# Designing a minibinder against a Roseivivax Hpt domain

The site on this Hpt domain-containing protein from Roseivivax mixes two kinds of chemistry. Its mostly helical surface carries glutamates and arginines alongside methionine, leucine and tryptophan. A binder has to cover the nonpolar groups without burying charges that lack a partner.

Target sequence: MAPISMLAPQEPARLDIEILSDLYGDMGPSAAEEAVCRAMEELALRLAEAERAFRGDDWLELGNGLRRVTAIARQIGMVGLVRVARDCRACLEAGDSVALAATLARLLRTGEKSLLALWDRPGLLP

Starting design, an 88-residue helical minibinder: MSKRISGKELNAKIRKLGEALIRRVERLNGKTVTAEEIAELVRESAREVGLPPKIRFMIFREFVDQEGDVSLETAKKIIKEVAEELSQ

Folding the sequences together gives this model.
Amino acid sequence: MAPISMLAPQEPARLDIEILSDLYGDMGPSAAEEAVCRAMEELALRLAEAERAFRGDDWLELGNGLRRVTAIARQIGMVGLVRVARDCRACLEAGDSVALAATLARLLRTGEKSLLALWDRPGLLP
Amino acid sequence: MSKRISGKELNAKIRKLGEALIRRVERLNGKTVTAEEIAELVRESAREVGLPPKIRFMIFREFVDQEGDVSLETAKKIIKEVAEELSQ
């Protein structure tokens, strides 16, 4: 499959800007900035824990971590990450170890790109 | 809070953040610290010195990258190194 990124830059992660805008409108900028930063901190922790759970074959803890990642990602509009987390959960539930490893690797990369996209977005975090 | 600060002033605050964070680590009970504990201490220290969330996240990420909990001495070394890098 020809990479579409050669013709147009592919956005590193998908953010739902309307969700973020609604959060800022509901809470005000200062409270929203704090909430977003705390969510980013929590997300980074849960991704690292999910990776460790996978390496340690702790499938219960991996499932818990994936559910937490999904919830946090949804809260701050990381819609691409939500989708990858769902795929990863499906592989775990199906017992498909090869697909699980592949989707977990994708989850970790998408999570990192999503954090960077949010961190770099102009006007969101001063 | 909304005022931009000079690079020199920002660097001074980052160094103060490192110092405040090290003091908080030194007061911890136990022999190790988790990334979650560091996150709380960084938030408190950043609030004390008046730094924005981006700086606090940069420091926090160094601890997430560690394998497991870190000794208090290692935590202080990381804090010193990161504060020096960010304040240059």

All structures and binding outcomes here are computed, and none has been measured. Each trial changes the binder and is compared with the current lead, initially the starting design.

## Trial 1: Arg43 to Glu

Changing Arg43 to Glu gives a large predicted loss. The arginine, in the binder's helix 2, forms a salt bridge with target Glu41 and lies against target Arg38 despite their shared charge. The variant has no reliable pose, so its contacts cannot be read. Glutamate might suit Arg38, but repulsion from Glu41 probably matters more.

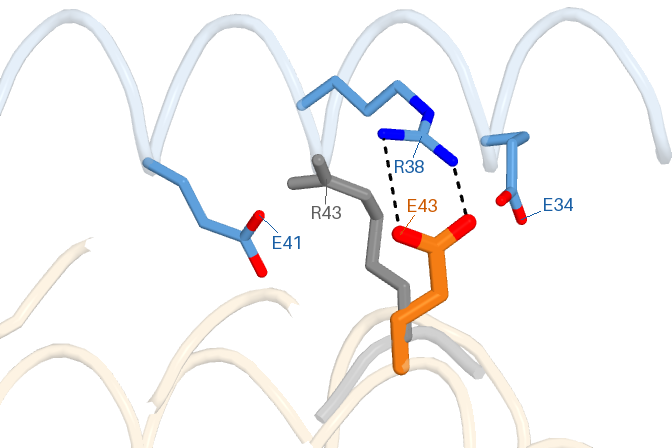
Arg43 to Glu near target Glu34, Arg38 and Glu41, with the old side chain gray, the new one orange and target residues blue. The close-ups each come from a single predicted structure, whose polar contacts are dashed; only those that persist from model to model count as bonds in the text.

## Trial 2: Ala35 to Ile, Arg56 to Leu

Ala35 to Ile with Arg56 to Leu produces a large predicted loss. Ala35, in helix 2, only grazes target Leu45. Arg56, in helix 3, pairs with target Glu34 and Glu41 and rests against Cys37. The variant cannot be placed confidently. Leucine's inability to form salt bridges is a likely cause, though the two changes are not separated.

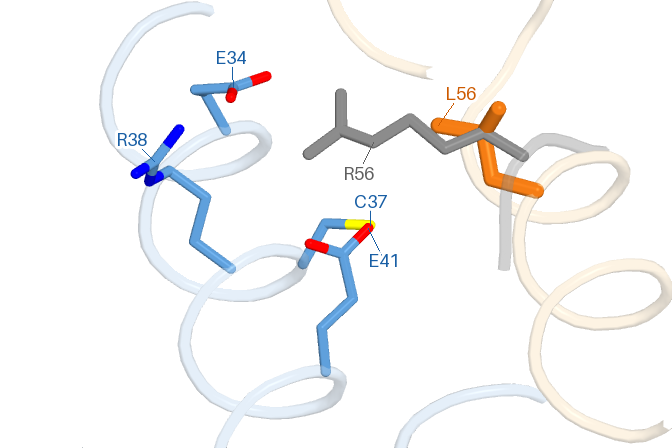
Arg56 to Leu, laid onto the earlier design's pose, with target Glu34, Cys37, Arg38 and Glu41.

## Trial 3: Phe57 to Ser

With Phe57 changed to Ser, the predicted loss is large. The phenylalanine extends from helix 3 into a patch formed by target Met40, Glu41, Leu115 and Trp119. No dependable pose remains, presumably because a small polar serine leaves this mostly nonpolar patch uncovered.

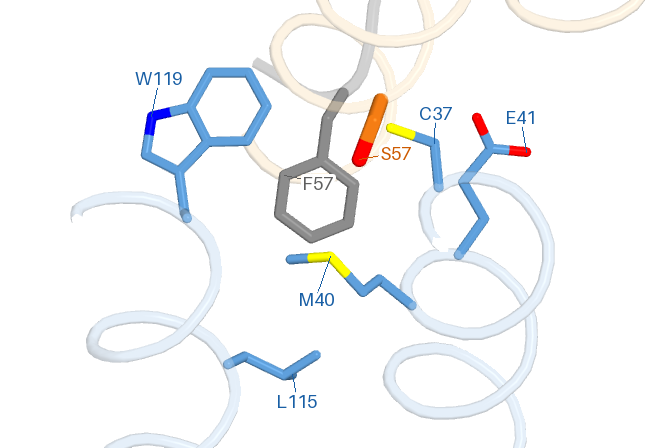
Phe57 to Ser among target Cys37, Met40, Glu41, Leu115 and Trp119.

## Trial 4: Arg43 to Asn, Phe60 to His

Arg43 to Asn and Phe60 to His together bring a large predicted loss. Asparagine lacks the charge that pairs Arg43 with target Glu41. Histidine is smaller and more polar than Phe60, which lies across target Glu41 and Leu45 from helix 3. The variant's placement is uncertain, and either change could be responsible.

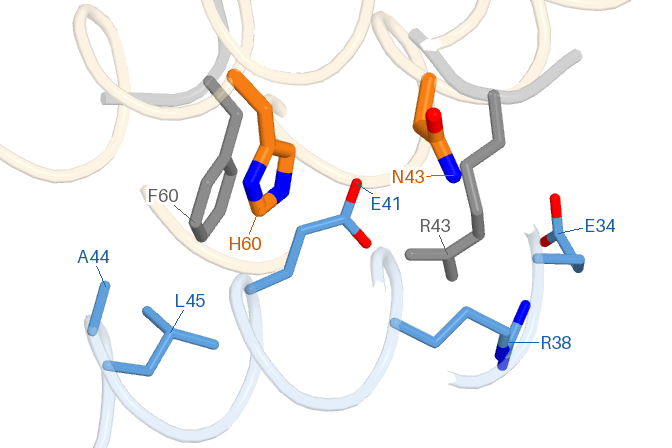
Arg43 to Asn and Phe60 to His, laid onto the earlier design's pose, with target Glu34, Arg38, Glu41, Ala44 and Leu45.

## Trial 5: Arg56 to Ile, Phe60 to Trp

A large predicted loss follows from Arg56 to Ile with Phe60 to Trp. Isoleucine cannot replace the salt bridges to target Glu34 and Glu41, and tryptophan may crowd the space beside target Leu45. Without a trustworthy pose, neither explanation can be checked.

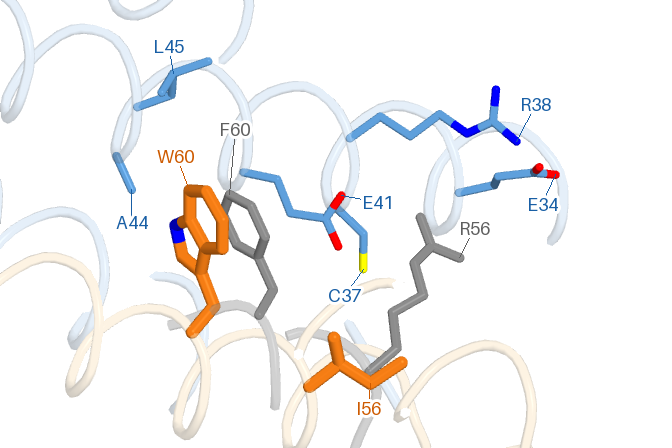
Arg56 to Ile and Phe60 to Trp beside target Glu34, Cys37, Glu41 and Leu45.

## Trial 6: Arg43 to Val, Phe60 to Gly

Pairing Arg43 to Val with Phe60 to Gly leads to a large predicted loss. These changes remove both the charge and the ring that meet target Glu41, and no convincing complex emerges. Glycine may also loosen the binder's helix 3.

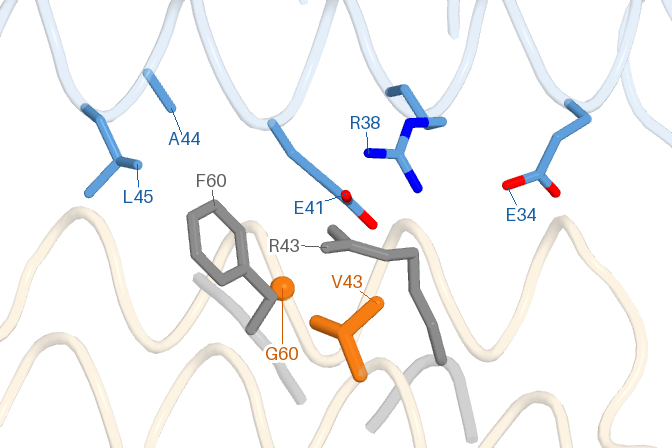
Arg43 to Val and Phe60 to Gly, laid onto the earlier design's pose, with target Arg38, Glu41, Ala44 and Leu45.

## Trial 7: Lys54 to Met, Arg61 to Gln

For Lys54 to Met with Arg61 to Gln, the result is a large predicted loss. Both sit in helix 3, where Lys54 lies against target Trp119 and hydrogen-bonds to its backbone, and Arg61 forms a salt bridge with target Glu112. The variant has no settled pose. Losing either interaction, or positive charge generally, could account for this.

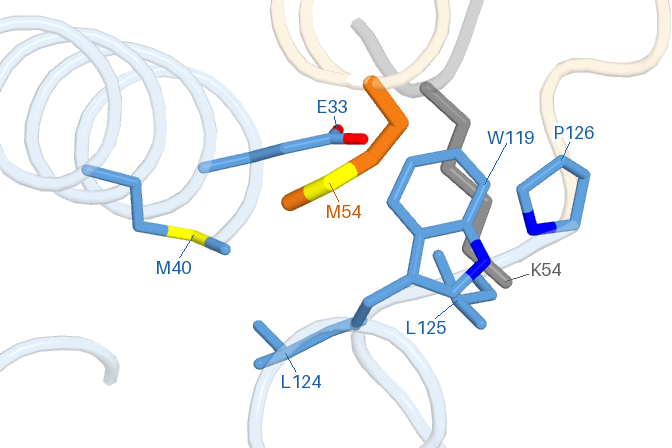
Lys54 to Met near target Trp119, Leu124, Leu125 and Pro126.

## Trial 8: Arg56 to Trp

Arg56 to Trp on its own causes a large predicted loss. A bulky neutral ring replaces the partner of target Glu34 and Glu41, and the binder can no longer be positioned reliably. Nonpolar bulk seems a poor substitute for arginine beside these acids.

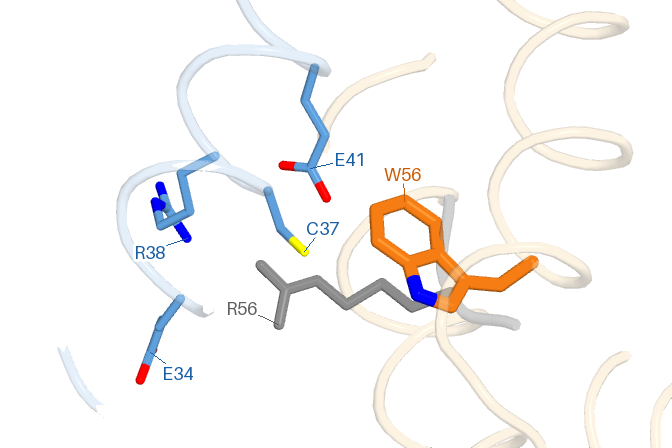
Arg56 to Trp with target Glu34, Cys37, Arg38 and Glu41.

## Trial 9: Arg56 to Lys, Phe57 to Ile

Combining Arg56 to Lys with Phe57 to Ile yields a large predicted loss. Lysine keeps the charge facing target Glu34 and Glu41 but lacks arginine's broad hydrogen-bonding head. Isoleucine stays nonpolar but offers no ring to target Met40, Leu115 and Trp119. The pose is unreliable, so keeping each residue's general class appears insufficient when both change.

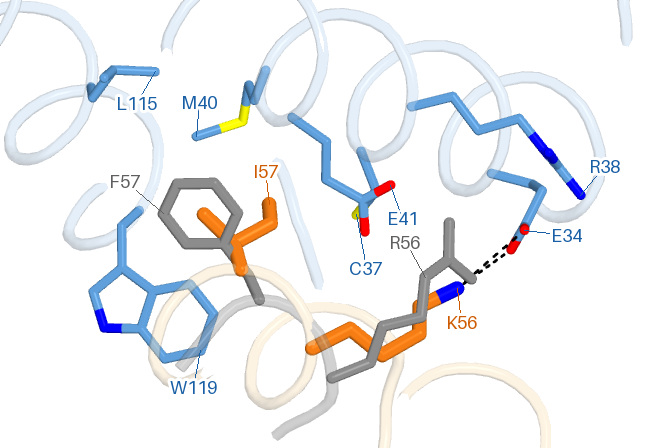
Arg56 to Lys and Phe57 to Ile with target Glu34, Met40, Glu41, Leu115 and Trp119.

## Trial 10: Glu36 to Leu

Replacing Glu36 with Leu gives a predicted loss. In helix 2, the glutamate touches target Leu45 and pairs with Arg46, though it also sits near Glu49. Leucine keeps only the Leu45 contact, and binder Arg56 leaves target Cys37. The salt bridge seems worth more than relief from the nearby like charge.

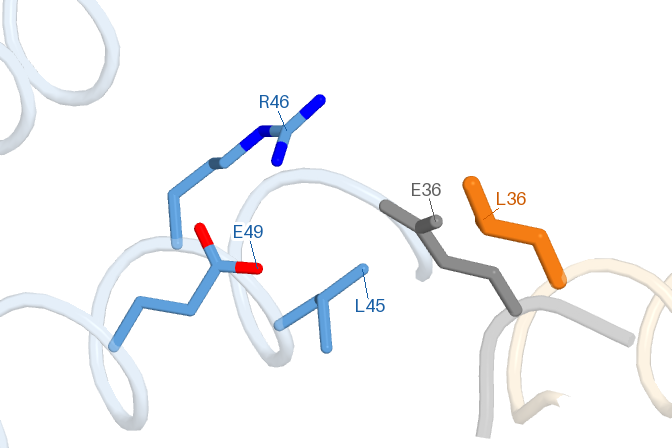
Glu36 to Leu beside target Leu45, Arg46 and Glu49.

## Trial 11: Ala39 to Leu, Lys54 to Arg

Ala39 to Leu with Lys54 to Arg gives a predicted gain. In helix 2, Ala39 scarcely reaches target Glu41, whereas leucine rests against it. Arg54 stays against target Trp119, without the lysine's hydrogen bond in this model. Binder Arg56 comes near target Arg38, and binder Val64 loses target Leu45. Fuller packing may explain the gain, but neither change can be credited alone. Both are carried forward in the current lead.

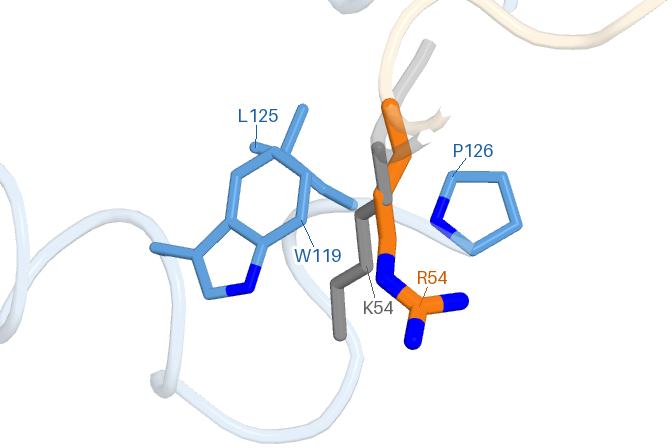
Lys54 to Arg beside target Trp119, Leu125 and Pro126.

## Trial 12: Phe57 to Trp, Phe60 to Gly

Phe57 to Trp with Phe60 to Gly results in a large predicted loss. Trp57 keeps target Trp119 but loses Met40 and Glu41, while Gly60 gives up target Glu41 and Leu45. The binder shifts: its Leu39 and Val64 meet target Leu45, but its Met58 leaves target Trp119 and its Arg61 parts from target Glu112. A larger ring at one position apparently cannot replace a missing ring at the other.

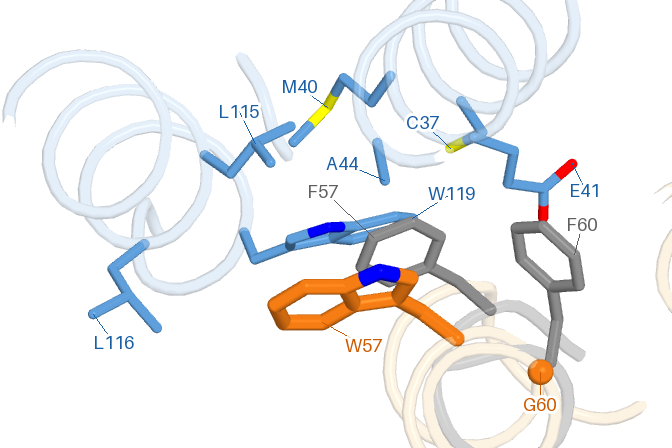
Phe57 to Trp and Phe60 to Gly with target Met40, Glu41, Ala44, Leu115 and Trp119.

## Trial 13: Lys80 to Glu

Changing Lys80 to Glu gives a predicted gain. Neither side chain at this helix 4 position holds a contact with the target, so local contacts do not explain the result. Elsewhere, binder Arg43 gains a salt bridge with target Glu42, and binder Arg47 gains one with target Glu34. Binder Leu39 moves from target Glu41 to Leu45, and binder Arg56 draws away from target Arg38 and Glu41. The effect is presumably indirect. Glu80 joins Leu39 and Arg54 in the current lead.

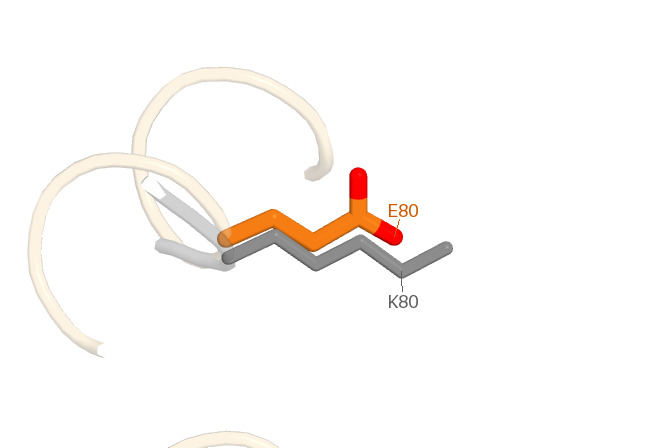
Lys80 to Glu, with the old binder laid onto the new pose and no target residue close enough to draw.

## Trial 14: Val42 to Leu, Arg61 to Met

A predicted loss comes from Val42 to Leu with Arg61 to Met. Position 42, in helix 2, has no steady target contact either way. Met61 touches target Ala44 in place of the salt bridge to Glu112. Binder Leu39 and Arg56 return to target Glu41, while binder Arg47 loses target Glu34 and binder Arg54 loses target Leu125. A small nonpolar contact may be a poor trade for a charge pair, although Leu42 could also contribute.

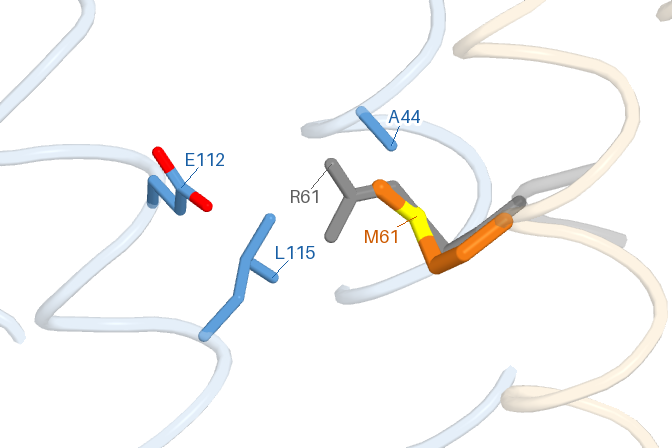
Arg61 to Met near target Ala44, Glu112 and Leu115.

## Trial 15: Phe57 to Ile

Phe57 to Ile alone produces a predicted loss. Isoleucine keeps target Met40, Glu41 and Trp119 and adds Cys37, but misses Leu115. Binder Pro53 trades target Pro126 for Glu33 and Trp119, binder Arg54 loses its hydrogen bonds to Trp119, and binder Arg47 approaches target Arg38. The ring's reach and shape seem to matter beyond being nonpolar.

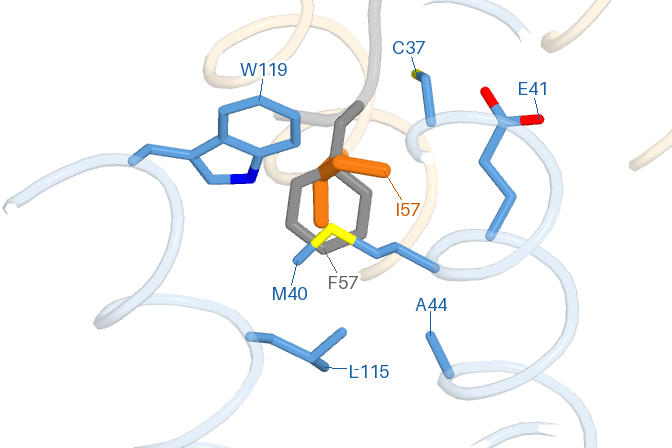
Phe57 to Ile among target Cys37, Met40, Glu41, Leu115 and Trp119.

## Trial 16: Arg54 to Glu, Asp65 to Asn

Arg54 to Glu with Asp65 to Asn brings a large predicted loss. In the current lead, Arg54 lies against target Trp119, Leu125 and Pro126, with hydrogen bonds to Trp119 and a main-chain one to Pro126. Glutamate retains only the packing with Trp119. In the binder's loop, Asp65 brushes target Ala48 and Arg52, and asparagine brushes only Ala48. Binder Arg43, Arg47 and Pro53 also lose contacts. The charge reversal near target Asp120 is the likelier cause, but it is not isolated.

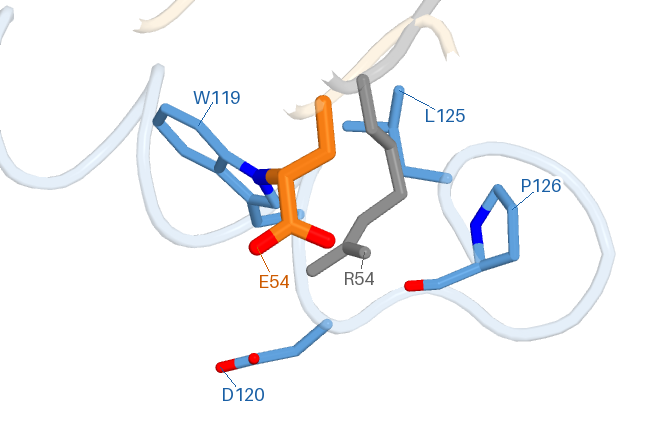
Arg54 to Glu with target Trp119, Asp120, Leu125 and Pro126.

## Trial 17: Val64 to Pro

When Val64 becomes Pro, the predicted loss is large. Valine covers target Ala44 and Leu45 from the end of helix 3, and the variant has no credible pose. Proline cannot donate a backbone hydrogen bond, so it may distort the helix.

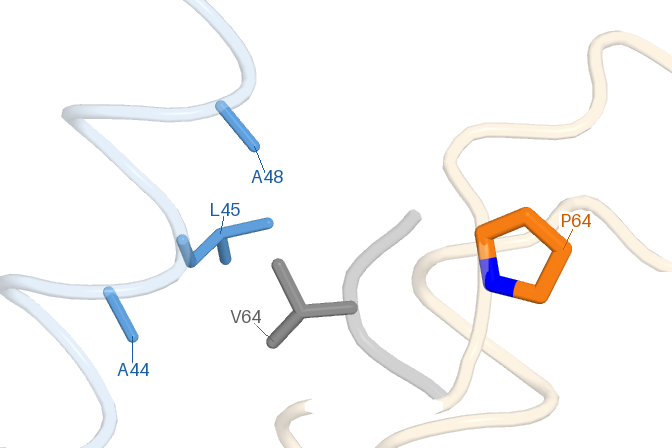
Val64 to Pro, laid onto the earlier design's pose, with target Ala44, Leu45 and Ala48.

## Trial 18: Arg56 to Ala

Arg56 to Ala leads to a large predicted loss. The salt bridge with target Glu34 disappears, alanine makes no lasting contact, and the binder adopts a different pose. Since both small and bulky neutral replacements lose ground, the arginine's charged head probably helps orient the binder.

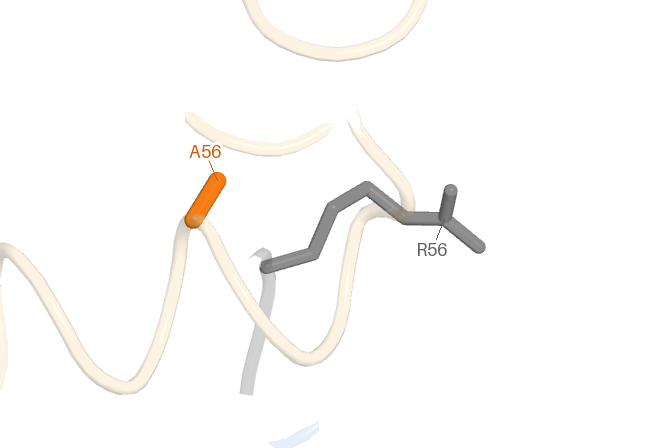
Arg56 to Ala, with the old binder laid onto the new pose and no target residue close enough to draw.

## Trial 19: Asp65 to Lys

Asp65 to Lys gives a predicted loss. The faint contacts with target Ala48 and Arg52 vanish. Binder Pro53 moves from target Pro126 to Glu33, and binder Arg54 loses its main-chain hydrogen bonds to target Trp119 and Pro126. A positive charge near Arg52 may be unfavorable, though such slight local contacts explain little.

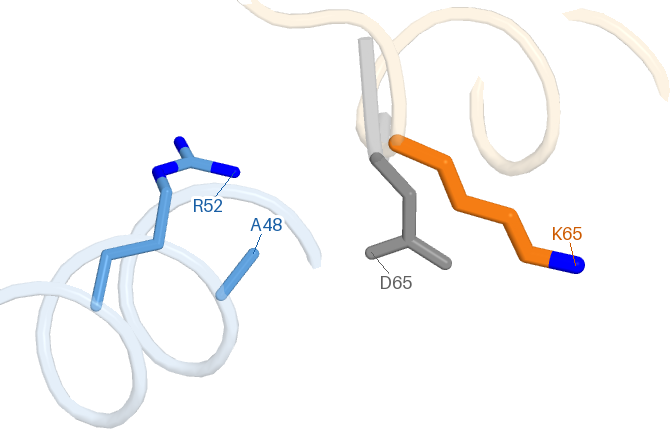
Asp65 to Lys near target Ala48 and Arg52.

## The resulting design

The best design carries Ala39 to Leu, Lys54 to Arg and Lys80 to Glu. It shows a large predicted gain over the start, with a confidently modelled interface.

Final sequence: MSKRISGKELNAKIRKLGEALIRRVERLNGKTVTAEEILELVRESAREVGLPPRIRFMIFREFVDQEGDVSLETAKKIIEEVAEELSQ

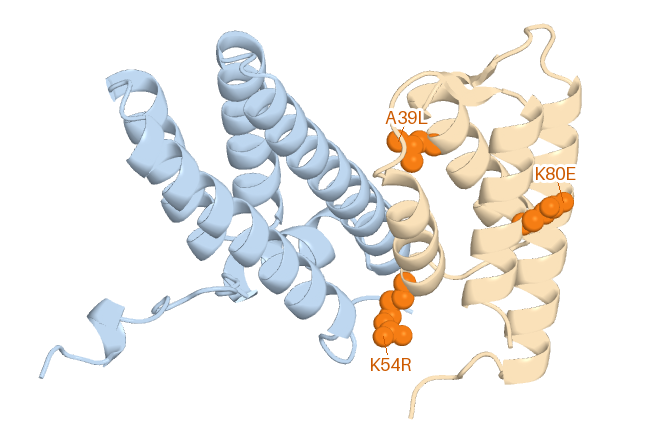
The final complex, with the target pale blue, the binder pale orange and side chains that differ from the start as orange spheres.

## What this target wants from a binder

The predictions favor a nonpolar center flanked by matched charges. At binder position 57, phenylalanine suits the patch of target Met40, Leu115 and Trp119 better than serine or isoleucine. Binder Phe60 covers target Glu41, while binder Leu39 and Val64 cover target Leu45. Position 60 changes only in combination, so its individual importance is less certain.

Around that center, the predictions favor arginines: binder 43 for target Glu41 and Glu42, binder 47 and 56 for target Glu34, and binder 61 for target Glu112. The clearest evidence is at 43 and 56. Binder Arg54 lies along target Trp119 and the terminal loop, and binder Glu67 pairs with target Arg55. The acids at binder 36, 65 and 80 are also favored, although none makes a firm contact in the final model.

The changes to avoid, on these predictions, are neutralizing or reversing the interface arginines, shrinking Phe57, and putting proline or glycine into the binding face of helix 3.